# Substitutions in a minibinder against a DUF5618 domain-containing protein

The starting design is a helical minibinder of 83 residues with no reliably predicted position on its target, a DUF5618 domain-containing protein from Bacteroidota. All structures and binding outcomes here are computed predictions, not laboratory measurements.

Target sequence: MKTKKQKENPWQYIDNAKQTLKTKAIKHGEFYTYPKYVKTAGHQAWTGVLLALDELMKYKGIVIKGRKDIDDYRNFVAKQNKKILDYLNSAYNYLHLLMGYDGDLDTNTAKRGLELAEHIIHWVEKQLPENYFHQKN

Starting design: ESAMTRFYRFLKKYGYSELRLKYAGKPEEFRPALREMLLKRAGLSEEDADRMVAVDMAYMYAEYLGLTEEEAAEIVEEVLAEQ

Each step modifies the parent sequence, meaning the best design so far, and is compared with it. Target residues are always labelled as such; all others belong to the binder.

## Step 1: Y8N, R9A, R20K, A62G

Y8N and R9A alter helix 1, R20K helix 2 and A62G a loop, none with assignable starting contacts. Predicted affinity increases greatly, and the variant becomes the parent sequence.

K20 lies against target L98 and D104 and forms salt bridges with target D104 and D106. N8 hydrogen-bonds to target E30, G62 grazes target L105, and A9 makes no consistent contact. Lysine plausibly suits this acidic loop, but arginine is also positive, and no substitution can be credited alone.

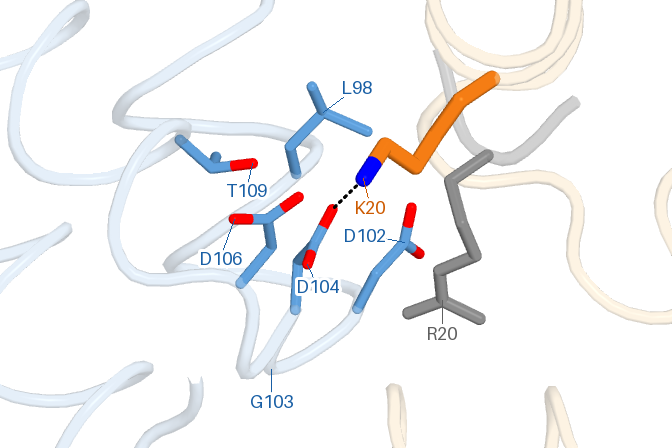
R20K beside target L98, D104 and D106, with the old side chain gray, the new one orange and target residues blue. The close-ups each come from a single predicted structure, whose polar contacts are dashed; only those that persist from model to model count as bonds in the text.

## Step 2: A24V, K26F

A24V enlarges a loop alanine resting on target L97 and L98, while K26F replaces a lysine lightly touching target D102. The pair is predicted to destabilize the complex severely and is dropped.

The binder can no longer be placed reliably. Branched valine may crowd the leucines, or phenylalanine may suit the acidic surroundings poorly.

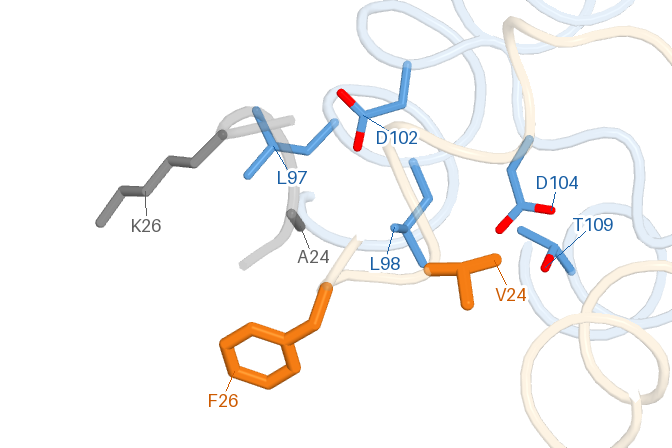
A24V and K26F overlaid on the parent pose, with target L97, L98 and D102.

## Step 3: T5V, N8Y, Y14H, M60H

T5V and N8Y replace residues contacting target E30, and Y14H changes one without a steady partner. M60H replaces a helix 4 methionine that meets target F31 and shares a backbone hydrogen bond with target L105. The set is predicted to strengthen binding and is carried forward.

The binder shifts. V5 now meets target H28 and F31, the restored Y8 covers target F31 and L105, and H60 contacts target L105. K12 reaches target F31 and takes over from K20 in pairing with target D106, while L21 gains target L98. M4 leaves target F31, and Y61 leaves target D104. Better burial of the target's nonpolar loop residues may explain the gain.

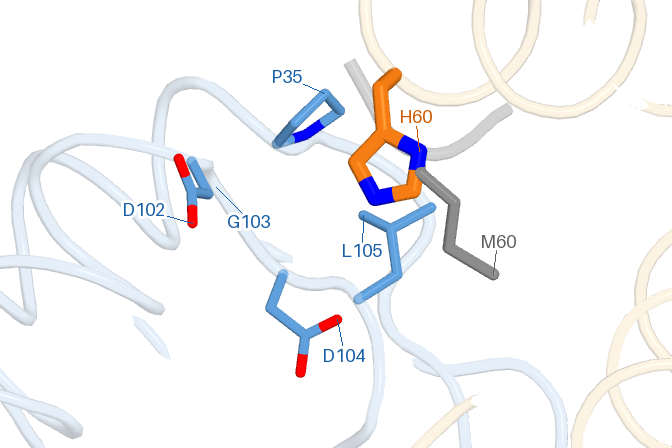
M60H, with the old binder overlaid on the new pose, near target P35, G103 and L105.

## Step 4: V5A, Y8R, K20E, Y59W

V5A and Y8R alter residues covering target F31. K20E reverses a charge against target L98 and D104, and Y59W enlarges a ring skimming target P35 and L105. Predicted affinity decreases sharply, so the parent sequence stands.

No dependable arrangement emerges. Lost nonpolar contact and repulsion between glutamate and target D104 are both plausible causes.

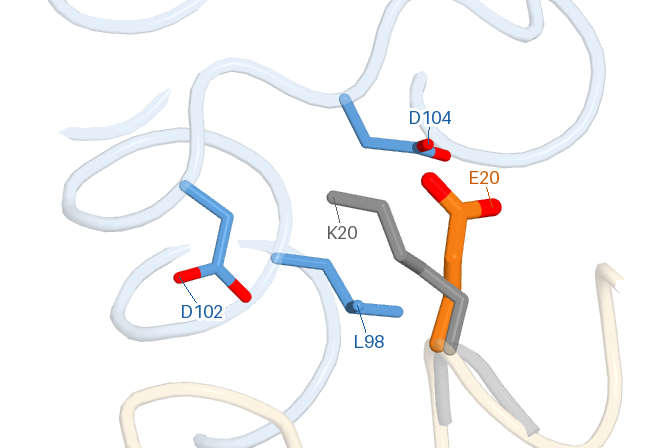
K20E overlaid on the parent pose, with target L98, D102 and D104.

## Step 5: K12Q, L21K, A24G, Y61A

K12Q neutralizes the partner of target D106, and L21K puts a charge where leucine meets target Y94 and L98. A24G removes the methyl against target L97 and L98, and Y61A truncates a residue grazing target K39. Together they are predicted to weaken binding greatly and are discarded.

The binder's placement becomes uncertain, perhaps because a salt bridge and hydrophobic packing are disrupted at once.

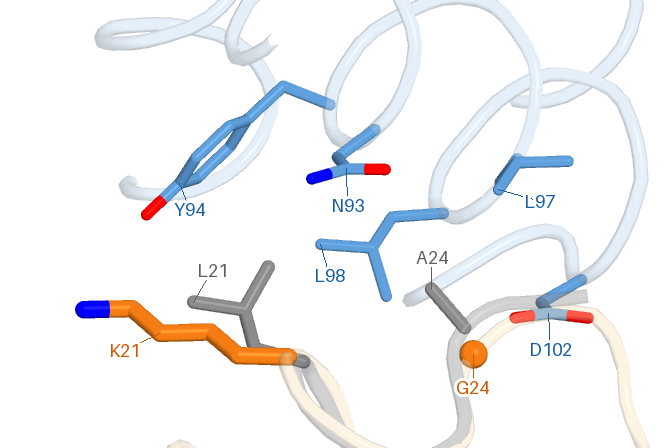
L21K and A24G overlaid on the parent pose, with target Y94, L97 and L98.

## Step 6: K12F, A24P, G25Y, Y59F

K12F replaces the lysine contacting target F31 and D106, and Y59F removes a hydroxyl from the ring near target P35 and L105. A24P and G25Y change the loop that rests on target L97 and L98 and hydrogen-bonds to target D102 through the G25 backbone. A large predicted destabilization follows, and none is kept.

The model finds no trustworthy placement. Adding proline and removing glycine both restrict the backbone, which may distort the loop; the lost charge could also matter.

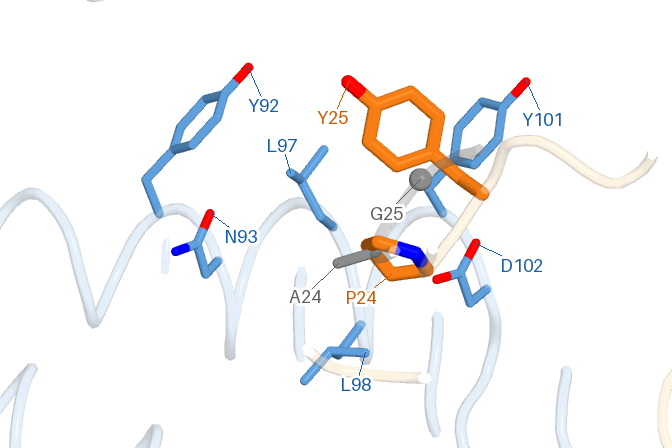
G25Y and A24P overlaid on the parent pose, with target L97, L98, Y101 and D102.

## Step 7: S2N, E74R

S2N lies near the N-terminus and E74R in helix 5, where neither original residue steadily contacts the target. Predicted affinity increases, and both enter the parent sequence.

N2 brushes target H28, M4 regains target F31, and R74 has no steady partner. These small changes explain little, although a more positive binder may complement the acidic site.

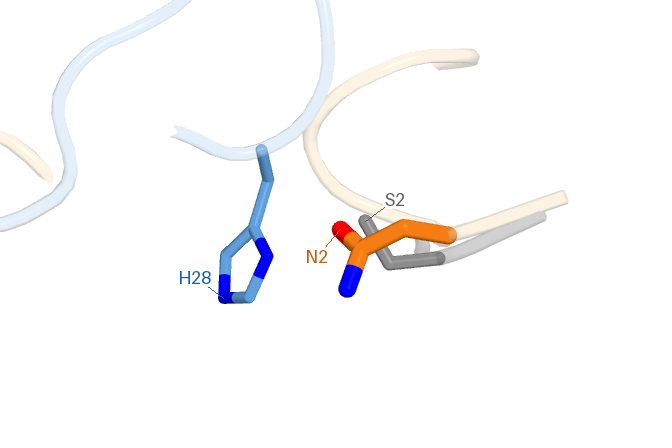
S2N beside target H28.

## Step 8: N2Q, A24L

N2Q lengthens the side chain near target H28, and A24L adds bulk against target L97 and L98. Binding is predicted to weaken substantially, leaving the parent sequence unchanged.

The complex loses its defined arrangement. As in step 2, crowding at position 24 is a likely cause, though it is not tested alone.

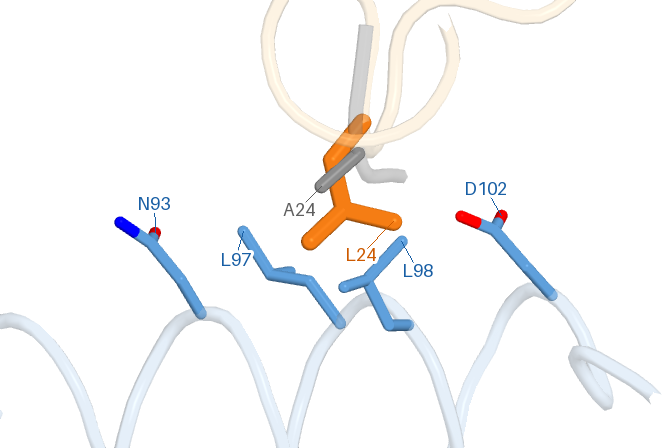
A24L overlaid on the parent pose, with target N93, L97 and L98.

## Step 9: S17E, L21F

In helix 2, S17E replaces a serine just reaching target D106, and L21F a leucine lying on target Y94 and L98. The pair is predicted to destabilize the complex markedly and is set aside.

F21 keeps the leucine's partners and adds target N93, while E17 brings negative charge close to target D106. V5, K12 and H60 lose their packing with target H28, F31 and L105, respectively. Repulsion, the bulkier ring or both may unsettle the wider interface.

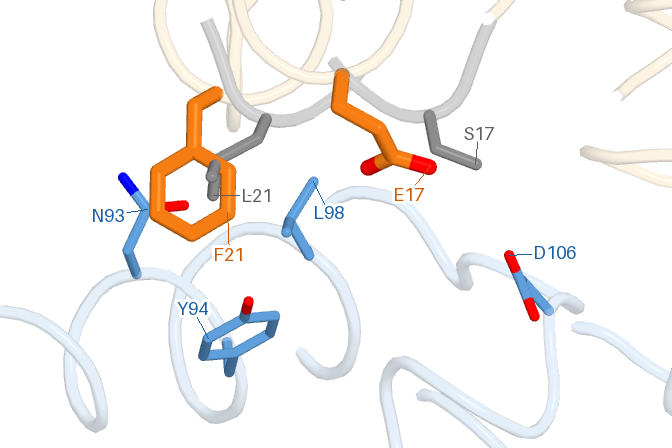
L21F and S17E with target N93, Y94, L98 and D106.

## Step 10: L21M, Y59N

L21M places an unbranched side chain where leucine meets target Y94 and L98. Y59N shrinks a residue in marginal contact with target P35 and L105. These substitutions are predicted to stabilize the complex, and both are retained.

M21 keeps the same partners, and N59 settles against target P35. H60 also gains target P35, and its backbone hydrogen-bonds to target K39. K12 adds a salt bridge with target E30, although M4 loses target F31 and T33, and V5 loses target H28. The smaller residue at 59 may let helix 4 sit closer.

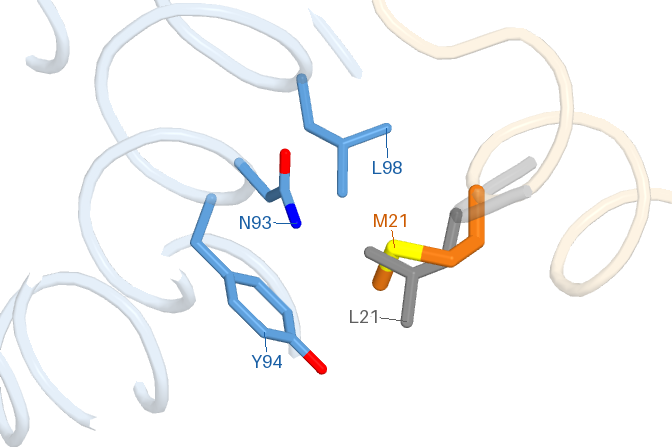
L21M with target N93, Y94 and L98.

## Step 11: S17N, M21L

S17N introduces an amide where serine grazes target D106, and M21L restores leucine at the contact with target Y94 and L98. Predicted affinity is essentially unchanged, and the parent sequence stays.

N17 hydrogen-bonds to target D106, and H60 to the backbone of target G103, but L21 only skims its partners. The polar gains may offset looser packing.

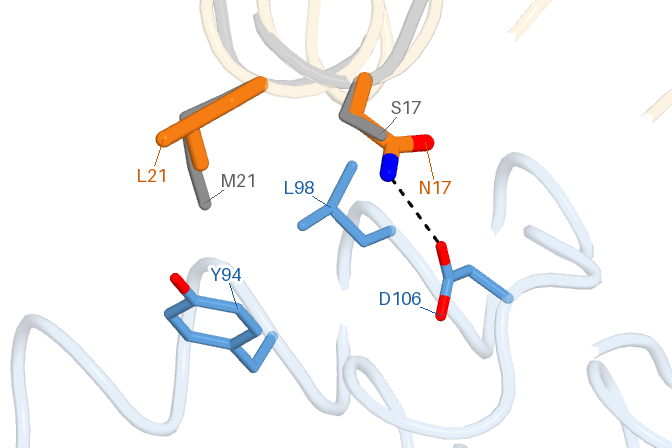
M21L and S17N with target Y94, L98 and D106.

## Step 12: K12L, Y16H, A24M, Y61R

K12L removes the charge bridging target E30 and D106, and Y16H alters a light contact with target D104. A24M enlarges the residue on target L97 and L98, while Y61R replaces a tyrosine now hydrogen-bonded to target D102. Predicted affinity falls steeply, and the variant is dropped.

Its position on the target is unresolved. Lost salt bridges and crowding at position 24 would both fit earlier steps.

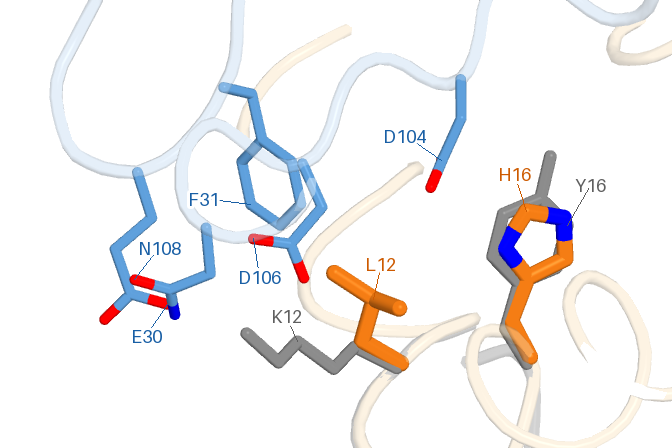
K12L and Y16H overlaid on the parent pose, with target E30, F31, D104 and D106.

## Step 13: D48N, L65G

D48N in helix 4 and L65G in a loop replace residues with no consistent target contact. The pair is predicted to strengthen binding and joins the parent sequence.

Neither new residue engages the target, but H60 gains a hydrogen bond to the backbone of target G103. That bond also appears in step 11 without net benefit, so it is an incomplete explanation. Reduced negative charge or a freer loop may contribute.

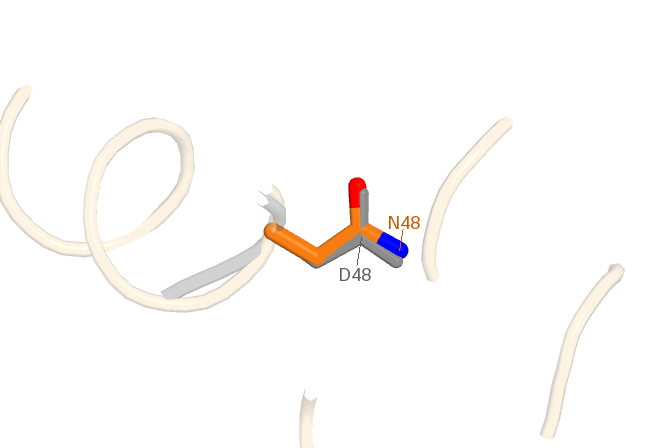
D48N, with no target residue close enough to be drawn.

## Step 14: Y8W, K26Q, P27L, Y61N

Y8W enlarges the ring on target F31 and L105, and P27L replaces a helix 3 proline against target Y101. K26Q and Y61N alter, respectively, a glancing contact and a hydrogen bond with target D102. The set is predicted to destabilize the complex strongly and is not kept.

W8 retains its partners, but Q26 and L27 disengage, and N61 only brushes target P35. K12 loses target E30 and F31, and N59 loses target P35. These losses apparently outweigh new contacts of M21 with target N93 and H60 with target D102.

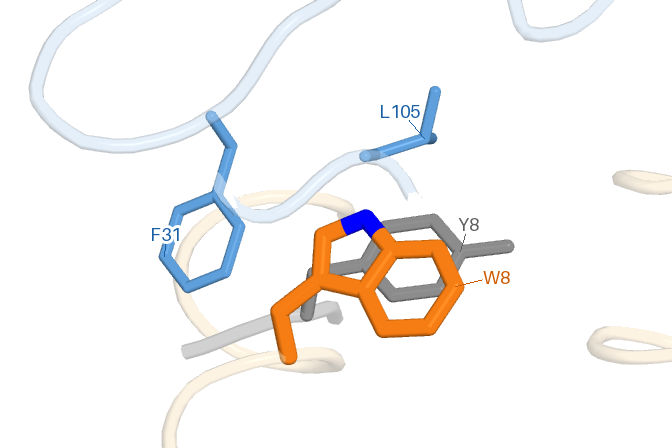
Y8W with target F31 and L105.

## Step 15: G25S, H60A

G25S adds a side chain to the glycine whose backbone bonds to target D102. H60A removes the ring from a residue contacting target P35, K39, G103 and L105. A large decrease in predicted affinity results, and the parent sequence remains.

No reliable binding geometry is found. Alanine probably cannot replace the histidine's packing and side-chain hydrogen bond, and serine may disfavor the loop's shape.

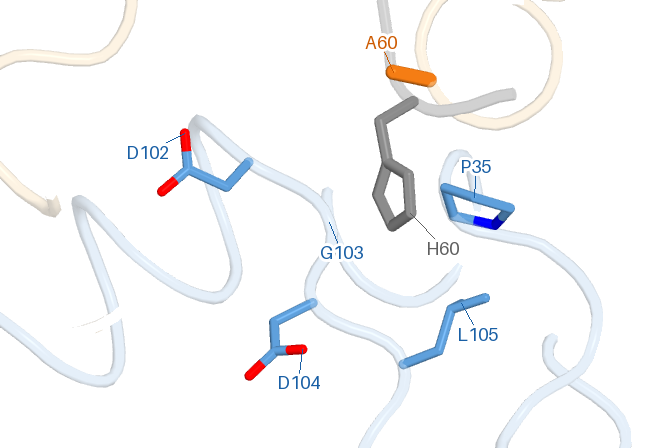
H60A overlaid on the parent pose, with target P35, G103 and L105.

## Step 16: K26M, P27V, N59T, H60Y

K26M and P27V change residues beside target D102 and Y101, respectively. N59T and H60Y change the pair on target P35, with H60 also contacting target K39, G103 and L105. Binding is predicted to weaken greatly, and all are discarded.

Y60 spreads across target P35 and D102 through L105, hydrogen-bonding to the latter's backbone. However, M26 and V27 disengage, T59 makes only faint contact, K12 loses target F31, and Y61 no longer lies against target D102. Broader contact at one position seemingly fails to compensate.

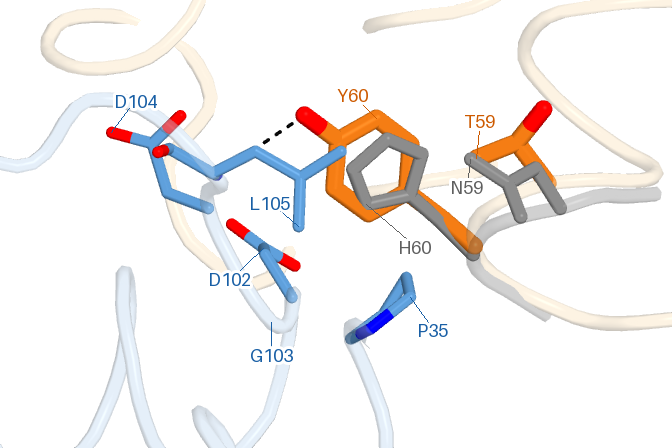
H60Y and N59T with target P35, D102, G103, D104 and L105.

## Step 17: Y8F, Y16Q

Y8F removes the hydroxyl from the ring on target F31 and L105, and Y16Q replaces a helix 2 tyrosine grazing target D104. Predicted affinity decreases considerably, so neither is adopted.

F8 keeps the same partners, Q16 has none, and H60 loses its hydrogen bond to target G103. These modest changes do not readily explain so large an effect; either tyrosine may support the interface indirectly.

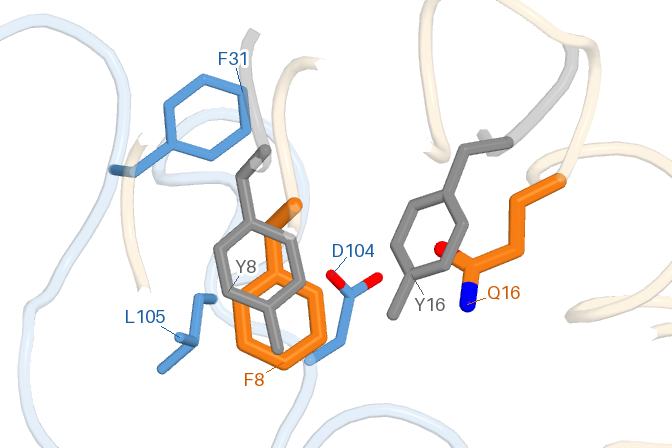
Y8F and Y16Q with target F31, D104 and L105.

## The final design

The best design comes from step 13. It carries S2N, T5V, R9A, Y14H, R20K, L21M, D48N, Y59N, M60H, A62G, L65G and E74R. Its interface is confidently modelled, and its predicted affinity far exceeds that of the starting design.

Final sequence: ENAMVRFYAFLKKHGYSELKMKYAGKPEEFRPALREMLLKRAGLSEENADRMVAVDMANHYGEYGGLTEEEAARIVEEVLAEQ

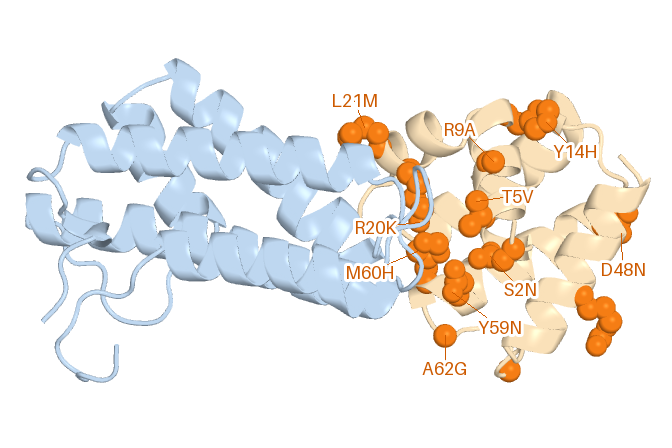
The final complex, with the target pale blue, the binder pale orange and side chains that differ from the start as orange spheres.

## What this target wants from a binder

The predictions favor nonpolar packing bordered by positive or neutral polar groups. On helix 1, this means valine at 5 against target H28, tyrosine at 8 over target F31 and L105, and lysine at 12 between target E30 and D106. The patch formed by target Y94, L97 and L98 suits a flexible hydrophobic residue at 21, such as methionine, and alanine at 24.

Glycine at 25 and tyrosine at 61 supply hydrogen bonds to target D102, while proline at 27 meets target Y101. In helix 4, the predictions favor a compact asparagine at 59 against target P35, and histidine at 60 spanning target P35, K39, G103 and L105.

They disfavor acidic residues at 17 or 20, lysine or phenylalanine at 21, and replacement of K12, A24, G25, P27, H60 or Y61. Because every step combines substitutions, these preferences are inferences, best supported where the pattern recurs, as at positions 12, 24 and 61.